# Reading the interface between a minibinder and a Fic-like C-terminal domain

A polar, highly charged surface poses an awkward chemical problem: a binder has to bury enough nonpolar area to hold on, while replacing the hydrogen bonds that covered groups would otherwise make with water. The surface here belongs to a bacterial Filamentation induced by cAMP protein Fic-like C-terminal domain-containing protein. All structures and effects below come from a structure prediction model, not from measurement, and real binding may differ.

Target: MILEIIRDSLKKVTLVARSTVQDSDQVSDQDKTPTERLLSVLGNDTLSAAELMERLGLSHRPTFRKNYLNPALEQNLIERTIPDKPNSKNQKYRKRK

Starting binder, 86 residues: SIYKDMSDDFIKLNLMLMNVASKKQAKKVKREFKKFFKKYGPLSKKLYRYFKRFRKEIDKFLKKELKNGKVSIDSFISFNESMMPN

Predicted complex (target, then binder):
Amino acid sequence: MILEIIRDSLKKVTLVARSTVQDSDQVSDQDKTPTERLLSVLGNDTLSAAELMERLGLSHRPTFRKNYLNPALEQNLIERTIPDKPNSKNQKYRKRK
Amino acid sequence: SIYKDMSDDFIKLNLMLMNVASKKQAKKVKREFKKFFKKYGPLSKKLYRYFKRFRKEIDKFLKKELKNGKVSIDSFISFNESMMPN
């Protein structure tokens, strides 16, 4: 009985974790937040900032960083391929696993 | 009820665990689980044993995941499934 409460809680957390990975596939582009749009255009690819901006239709890099890139990194939804050198010219981004 | 409070707190702390991306965040999560254990562990012997085990497994899990810099969502899902009580 009491451990069933724990089991149910773990199931709920697991559903949230799985929804976080799969969220972008079920929302239309008009209703997506900037973070959801970034995840959608990134897919399962590993892309540079320039490639992400191109897929998002953005030309202003500070806007891209402020509204798309930094929030996704802060929410741990994407990761850098070269985390030790955040300003690397070779930096790319991928969905966090 | 106290059981609802426990469930809500456990869910909140587990989601915090999923989002750990630094040693600082790992220390904070471990402190919060220690407080949680102290608050709810005395409710039953089964619960106390489960949470004691759960805390040890969190330490192992975080050590492993922080070698890569942060908790992986796939590893977190696997961790949660492995911790399901029987």

Each design is built on and compared with the baseline, meaning the best design so far. Mutations always refer to the binder.

## Binder helices 1, 3 and 4

The first design combines E57Y in helix 3 with S75T in helix 4. The starting binder has no reliable placement on the target, so neither old residue has known partners. Predicted binding is essentially unchanged. The placement stays uncertain, and neither mutation is kept.

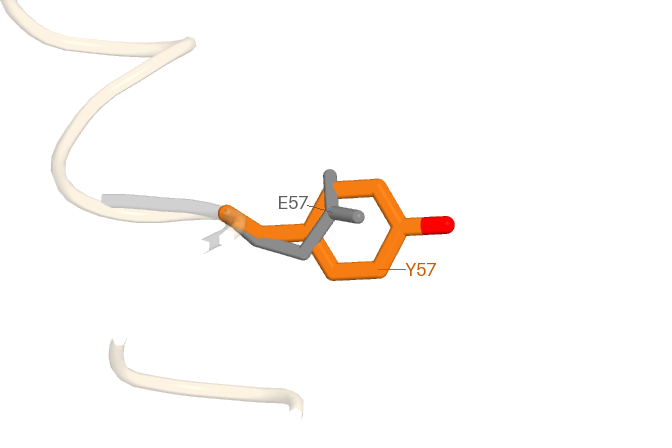
E57Y, with the old binder overlaid on the new pose, the old side chain gray and the new one orange; target residues, blue in these close-ups, are too distant to appear. In every panel, a dashed line is a polar contact in that particular model; the discussion ignores those that don't recur across predictions.

S7E/L47A changes helices 1 and 3 of that same unplaced binder. The predicted effect is positive, and this becomes the baseline. Binder E7 now lies against target I5 and forms a salt bridge with target K12, while binder A47 meets target I2. The charge pair may help orient the binder, and the small alanine may allow a closer approach, but their contributions cannot be separated.

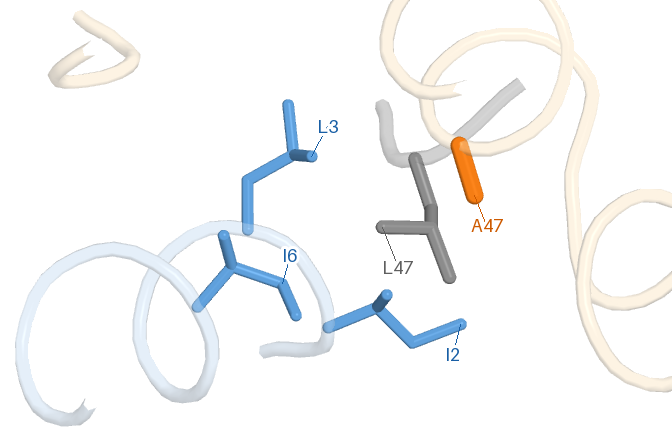
L47A beside target I2, L3 and I6.

Next comes E57Y/K64A/D74Y. Binder E57 and K64 have no consistent partners, and D74 only grazes target V21. The trio is predicted to boost binding greatly, and all three mutations carry forward. Binder Y57 rests on target L58 and S59, and binder A64 touches target L56 and makes a backbone hydrogen bond to target R37. Binder Y74 spreads across target V21, V27, D31, T33 and P34, while binder R53 gains hydrogen bonds to target S59. Replacing three charged side chains with ones that are easier to bury plausibly explains the gain.

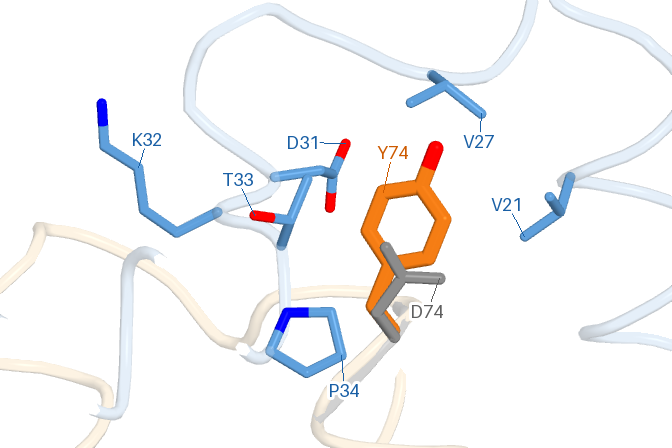
D74Y among target V21, V27, D31, K32, T33 and P34, with the old binder overlaid on the new pose.

## Helix 3 near target residues 55 to 57

F61M swaps a ring that just brushes target L56 and G57 for a flexible chain. The predicted effect is neutral, so F61 stays. Methionine makes the same glancing contact, suggesting that little depends on the ring here.

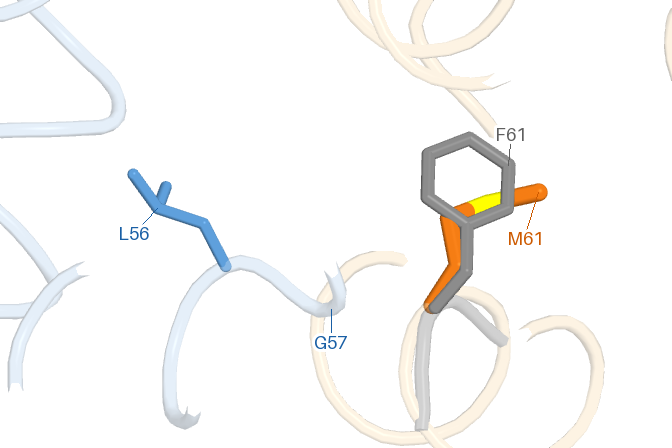
F61M next to target L56 and G57.

A64N puts an amide where alanine touches target L56 and bonds through its backbone to target R37. Expected affinity hardly moves, and the baseline stands. Asparagine keeps the R37 bond, leans on target R55 and hydrogen bonds to its backbone, while binder R53 loses its bond to the target S59 backbone. These changes may simply cancel.

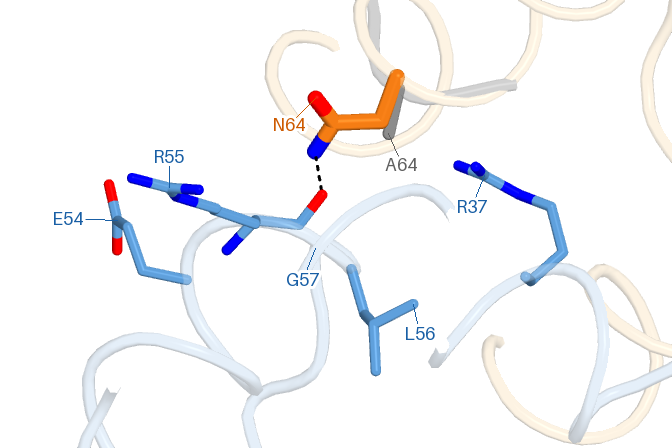
A64N with target R37 and E54 through G57.

## Around target R37, N67 and the loop at residues 27 to 33

E65N/Y74K alters the glutamate paired with target R37 and the tyrosine covering the target patch from V21 to P34. The pair is expected to reduce affinity sharply and is dropped. Binder N65 scarcely reaches the arginine, and binder K74 retains only target V21 and D31. Losing the salt bridge, the broad ring contact or both could be responsible.

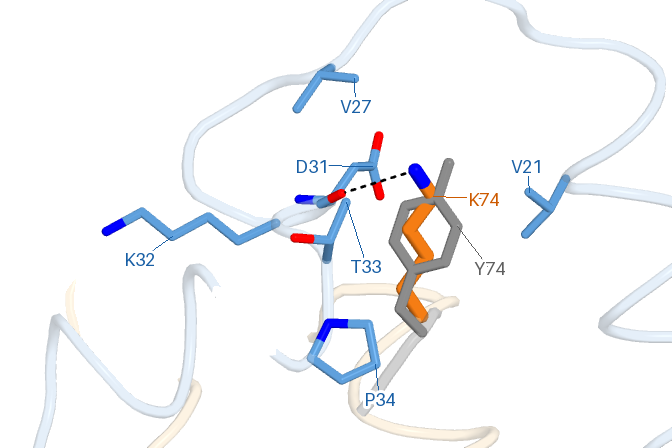
Y74K facing target V21, V27 and D31 through P34.

Binder S78 hydrogen bonds to target N67 and sits against target Y68. With S78K alone, the predicted effect is strongly negative, so serine stays. Lysine finds no lasting partner, and the bonds from binder R53 to target S59 disappear too. The spot probably suits a short polar group and cannot accommodate a long charged one.

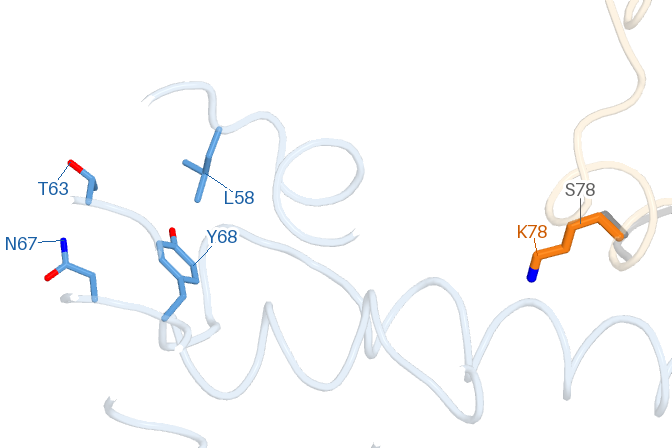
S78K near target L58, T63, N67 and Y68.

E65K/F79M reverses the charge paired with target R37 and replaces a ring that skims target G57 and L58. This design is predicted to diminish binding severely and is set aside. It has no dependable pose. Repulsion between lysine and arginine is a reasonable suspect, although F79M may contribute.

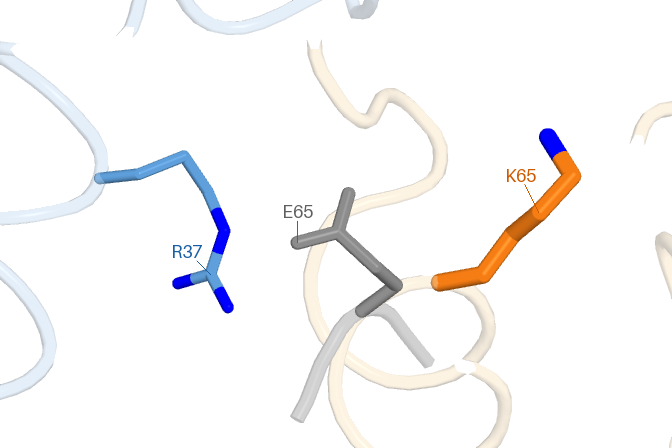
E65K and target R37, with the variant overlaid on the baseline pose.

Y50E/Y74F changes two tyrosines, the first lying on target L3 and I6 and the second on the V21 patch. A large loss of affinity is predicted, and both tyrosines are retained. Binder E50 keeps only target L3, and binder F74 touches just target V21 and K32. Glutamate is a poor chemical match for aliphatic neighbors, and the hydroxyl at 74 may matter beside a polar loop, but this design cannot distinguish those explanations.

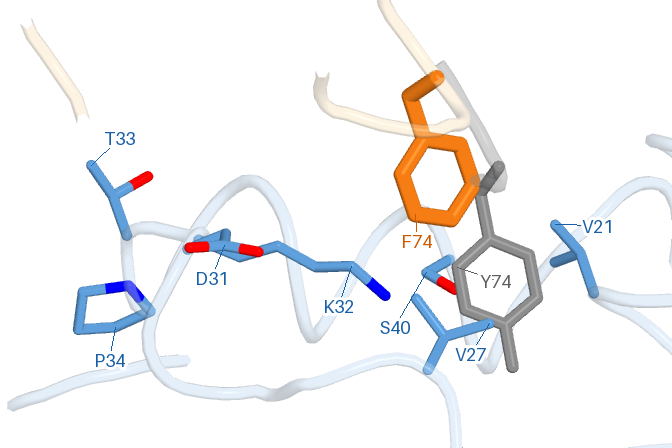
Y74F with target V21, V27, D31 through P34, and S40.

In F51L/Y74E/F76W, the old side chains contact target I6, the V21 patch, and target V13 and A17, respectively. The predicted effect is very negative, and none is kept. No clear pose emerges. An acid near target D31 could be repelled, or tryptophan could crowd the target helix, though both ideas are speculative.

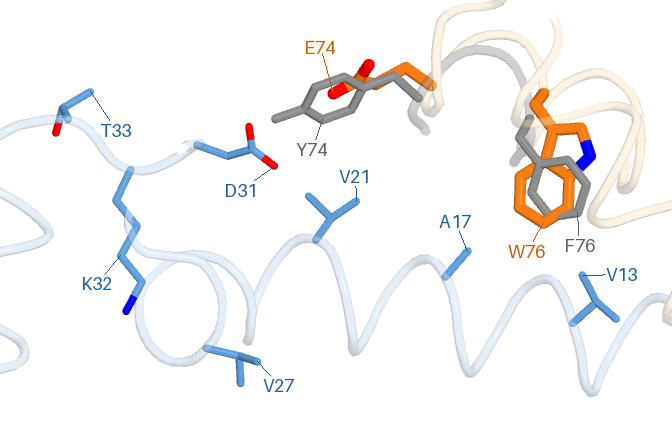
Y74E and F76W with target V13, A17, V21, V27 and D31 through T33.

D5K/I73V/Y74K changes an aspartate with no regular partner, the tyrosine on the V21 patch, and its neighbor I73. That isoleucine contacts target A17, T20, V21 and D31, with a backbone hydrogen bond to the last. Together the mutations are expected to reduce affinity substantially, leaving the baseline in place. The binder shifts, its V73 reaches only target A17 and V21, and its K74 has no stable contact. Weakening two adjacent packing residues likely loosens this end of helix 4.

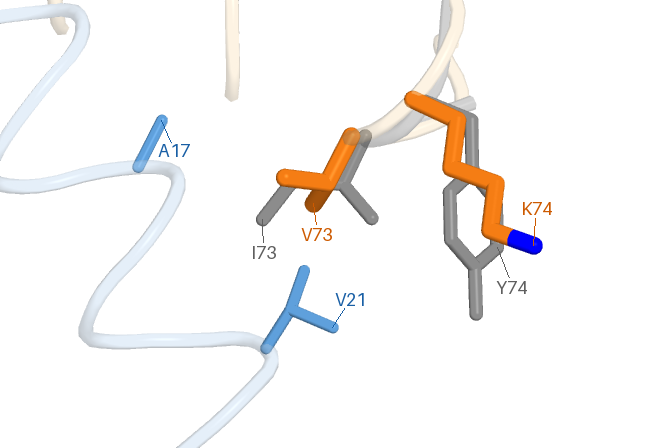
I73V and Y74K near target A17 and V21, with the old binder overlaid on the new pose.

S75T now returns on its own, at a serine that lightly brushes target K32, R37 and Y68. It is predicted to boost binding greatly and joins the baseline. Threonine nestles against target P34, R37 and Y68, so its extra methyl probably fills a small gap. The surroundings adjust: target R37 bonds to the backbone of binder K70 instead of A64, binder K67 bonds to the target S40 backbone, and binder Y74 lets go of target P34. S75T made no difference alongside E57Y in the first design, perhaps because the binder had no settled pose to refine.

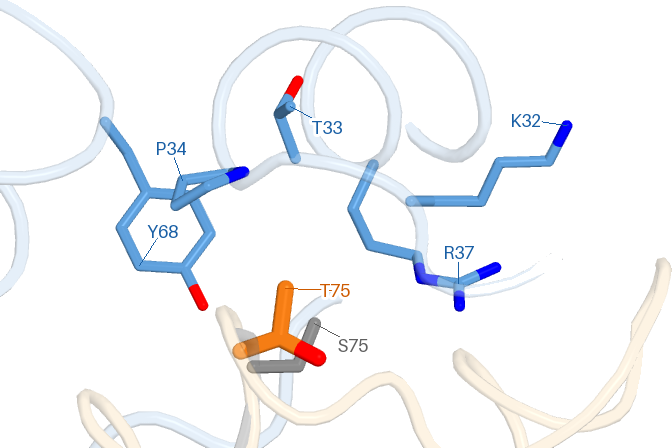
S75T among target K32, T33, P34, R37 and Y68.

## Along helix 4

S82I replaces a serine that touches target T63 and makes several hydrogen bonds with target S59 and the H60 backbone. The predicted effect is strongly negative, so it is discarded. Isoleucine keeps only the T63 contact. With more bulk and no hydroxyl, it presumably cannot satisfy the polar groups of this target loop.

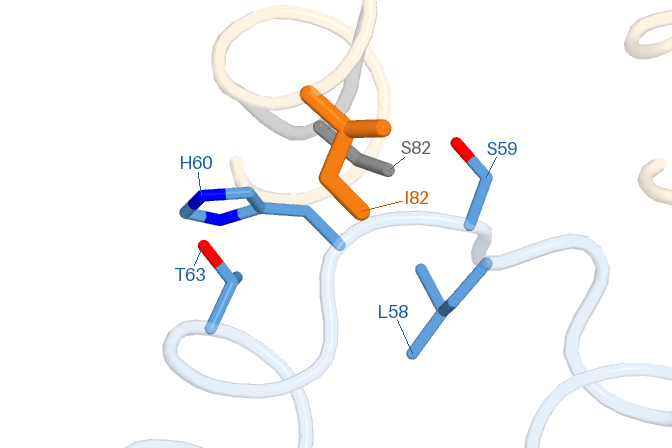
S82I beside target L58, S59, H60 and T63.

I73M/I77P/M83A involves three nonpolar residues. Binder I73 spans target A17, T20, V21, V27 and D31, binder I77 lies on target T14, A17 and R18, and binder M83 grazes target L10 and S59. The combination is predicted to diminish binding heavily and is not adopted. The pose becomes uncertain. Proline lacks the backbone NH a helix needs, making it the natural suspect, though it is not tested alone.

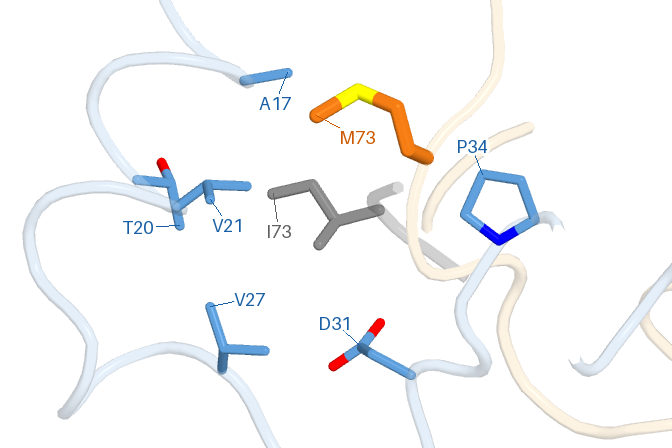
I73M with target A17, T20, V21, V27, D31 and P34, the variant overlaid on the baseline pose.

## The loop before helix 4 and the face of helix 3

K70E/Y74S changes the tyrosine on the V21 patch and a lysine that touches target Q30, pairs with target D31 and bonds through its backbone to target R37. Expected affinity falls steeply, and the baseline holds. Binder E70 only skims target D29 and Q30, while binder S74 makes a hydrogen bond to the target K32 backbone. That bond seems a poor trade for the lost ring packing and an acid placed among acids.

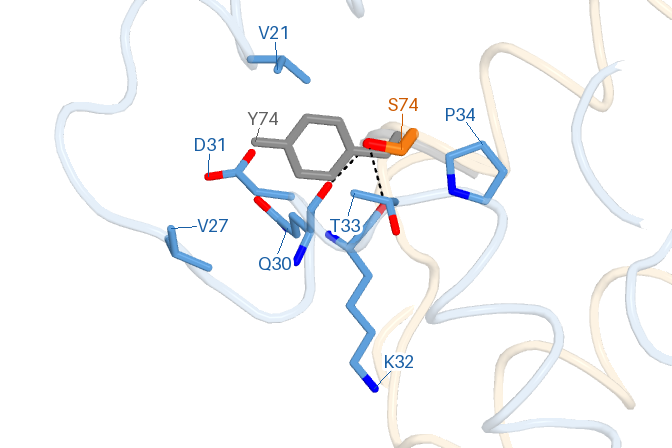
Y74S with target V21, V27 and Q30 through P34.

F51L/R53K/I58Q lies entirely in helix 3. Binder F51 contacts target I6, binder R53 hydrogen bonds to target S59, and binder I58 has no steady partner. This set is expected to enhance affinity and becomes the baseline. Yet L51 and K53 barely reach those same partners, and Q58 gains none. The contacts do not explain the improvement, but they suggest that the ring at 51 and the bond from 53 are dispensable.

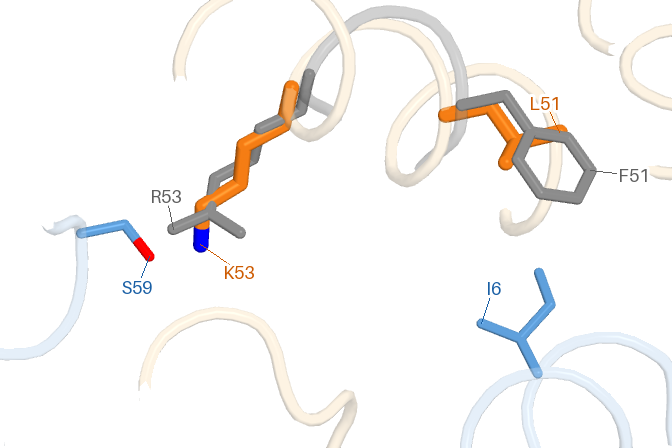
F51L and R53K with target I6 and S59.

E7D/Y57F/S72Y touches three separate regions. Binder E7 meets target I5 and K12, binder Y57 covers target G57 through S59, and binder S72 sits by target D31 and K32, bonding to the K32 backbone. The predicted effect is sharply negative, and all three are rejected. No trustworthy pose remains. Tyrosine may be too large for position 72, but the shorter acid or the missing hydroxyl at 57 could also matter.

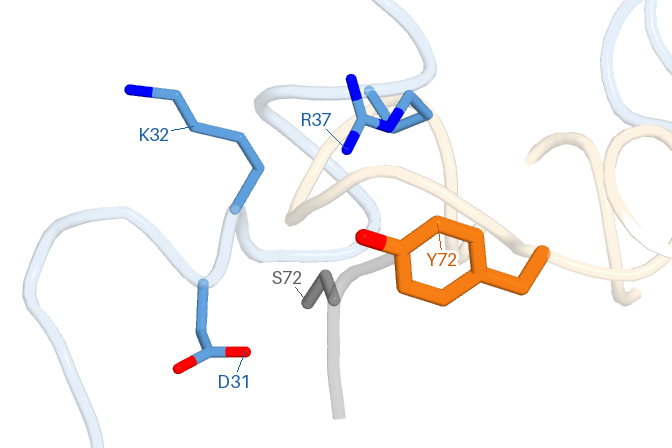
S72Y near target D31, K32 and R37, with the variant overlaid on the baseline pose.

N68Q adds one methylene to a loop residue that hydrogen bonds to target R37. It is predicted to diminish binding greatly, so asparagine stays. The model can no longer place the binder with confidence. Since the amide is preserved, its reach or asparagine's particular fit to the loop backbone is probably what counts.

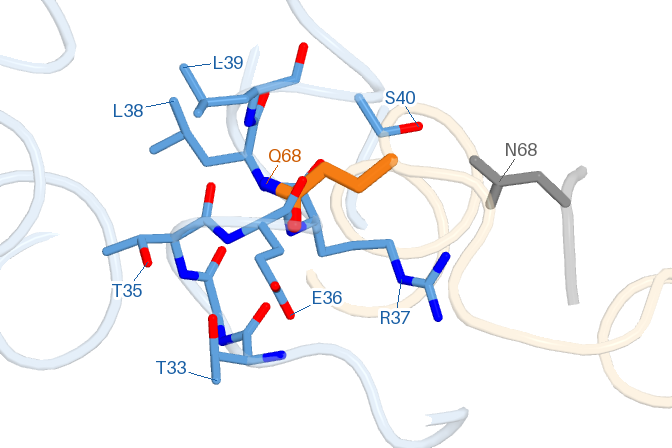
N68Q beside target T33 through S40, including R37, with the variant overlaid on the baseline pose.

## The whole interface

The best design overall is the baseline reached with F51L/R53K/I58Q, which also carries S7E/L47A, E57Y/K64A/D74Y and S75T. It has a confidently modelled interface and is predicted to bind far better than the start.

Final binder: SIYKDMEDDFIKLNLMLMNVASKKQAKKVKREFKKFFKKYGPLSKKAYRYLKKFRKYQDKFLKAELKNGKVSIYTFISFNESMMPN

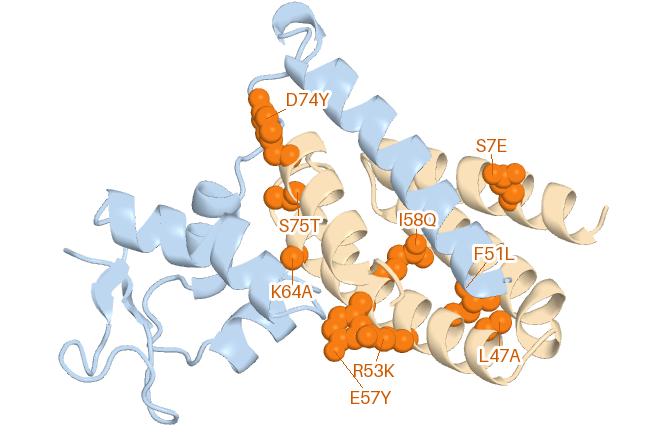
The final complex, with the target pale blue, the binder pale orange and side chains that differ from the start shown as orange spheres.

The predictions favor nonpolar cover along the target's first helix. Binder A47 and Y50 lie over target I2, L3 and I6, and binder F10, I73, F76 and I77 continue the packing toward target V21. They also favor tyrosines at binder 57, over target G57 through S59, and at 74, over target V21 and the neighboring loop. Every design replacing Y74 fares much worse, although each includes other mutations.

The clearest preferences, each isolated by a single mutation, are for compact polar side chains on the binder: threonine at 75 against target P34, R37 and Y68, serine at 78 for target N67, serine at 82 for the target S59 loop, and asparagine at 68 for target R37. Less directly, the predictions support complementary charges, with binder E7, E65 and K70 facing target K12, R37 and D31. Binder positions 61 and 64 tolerate the substitutions tried. What the predictions disfavor is extra length or bulk at 68, 78 and 82 and, with less certainty, reversed charges at the salt bridges or a proline within helix 4.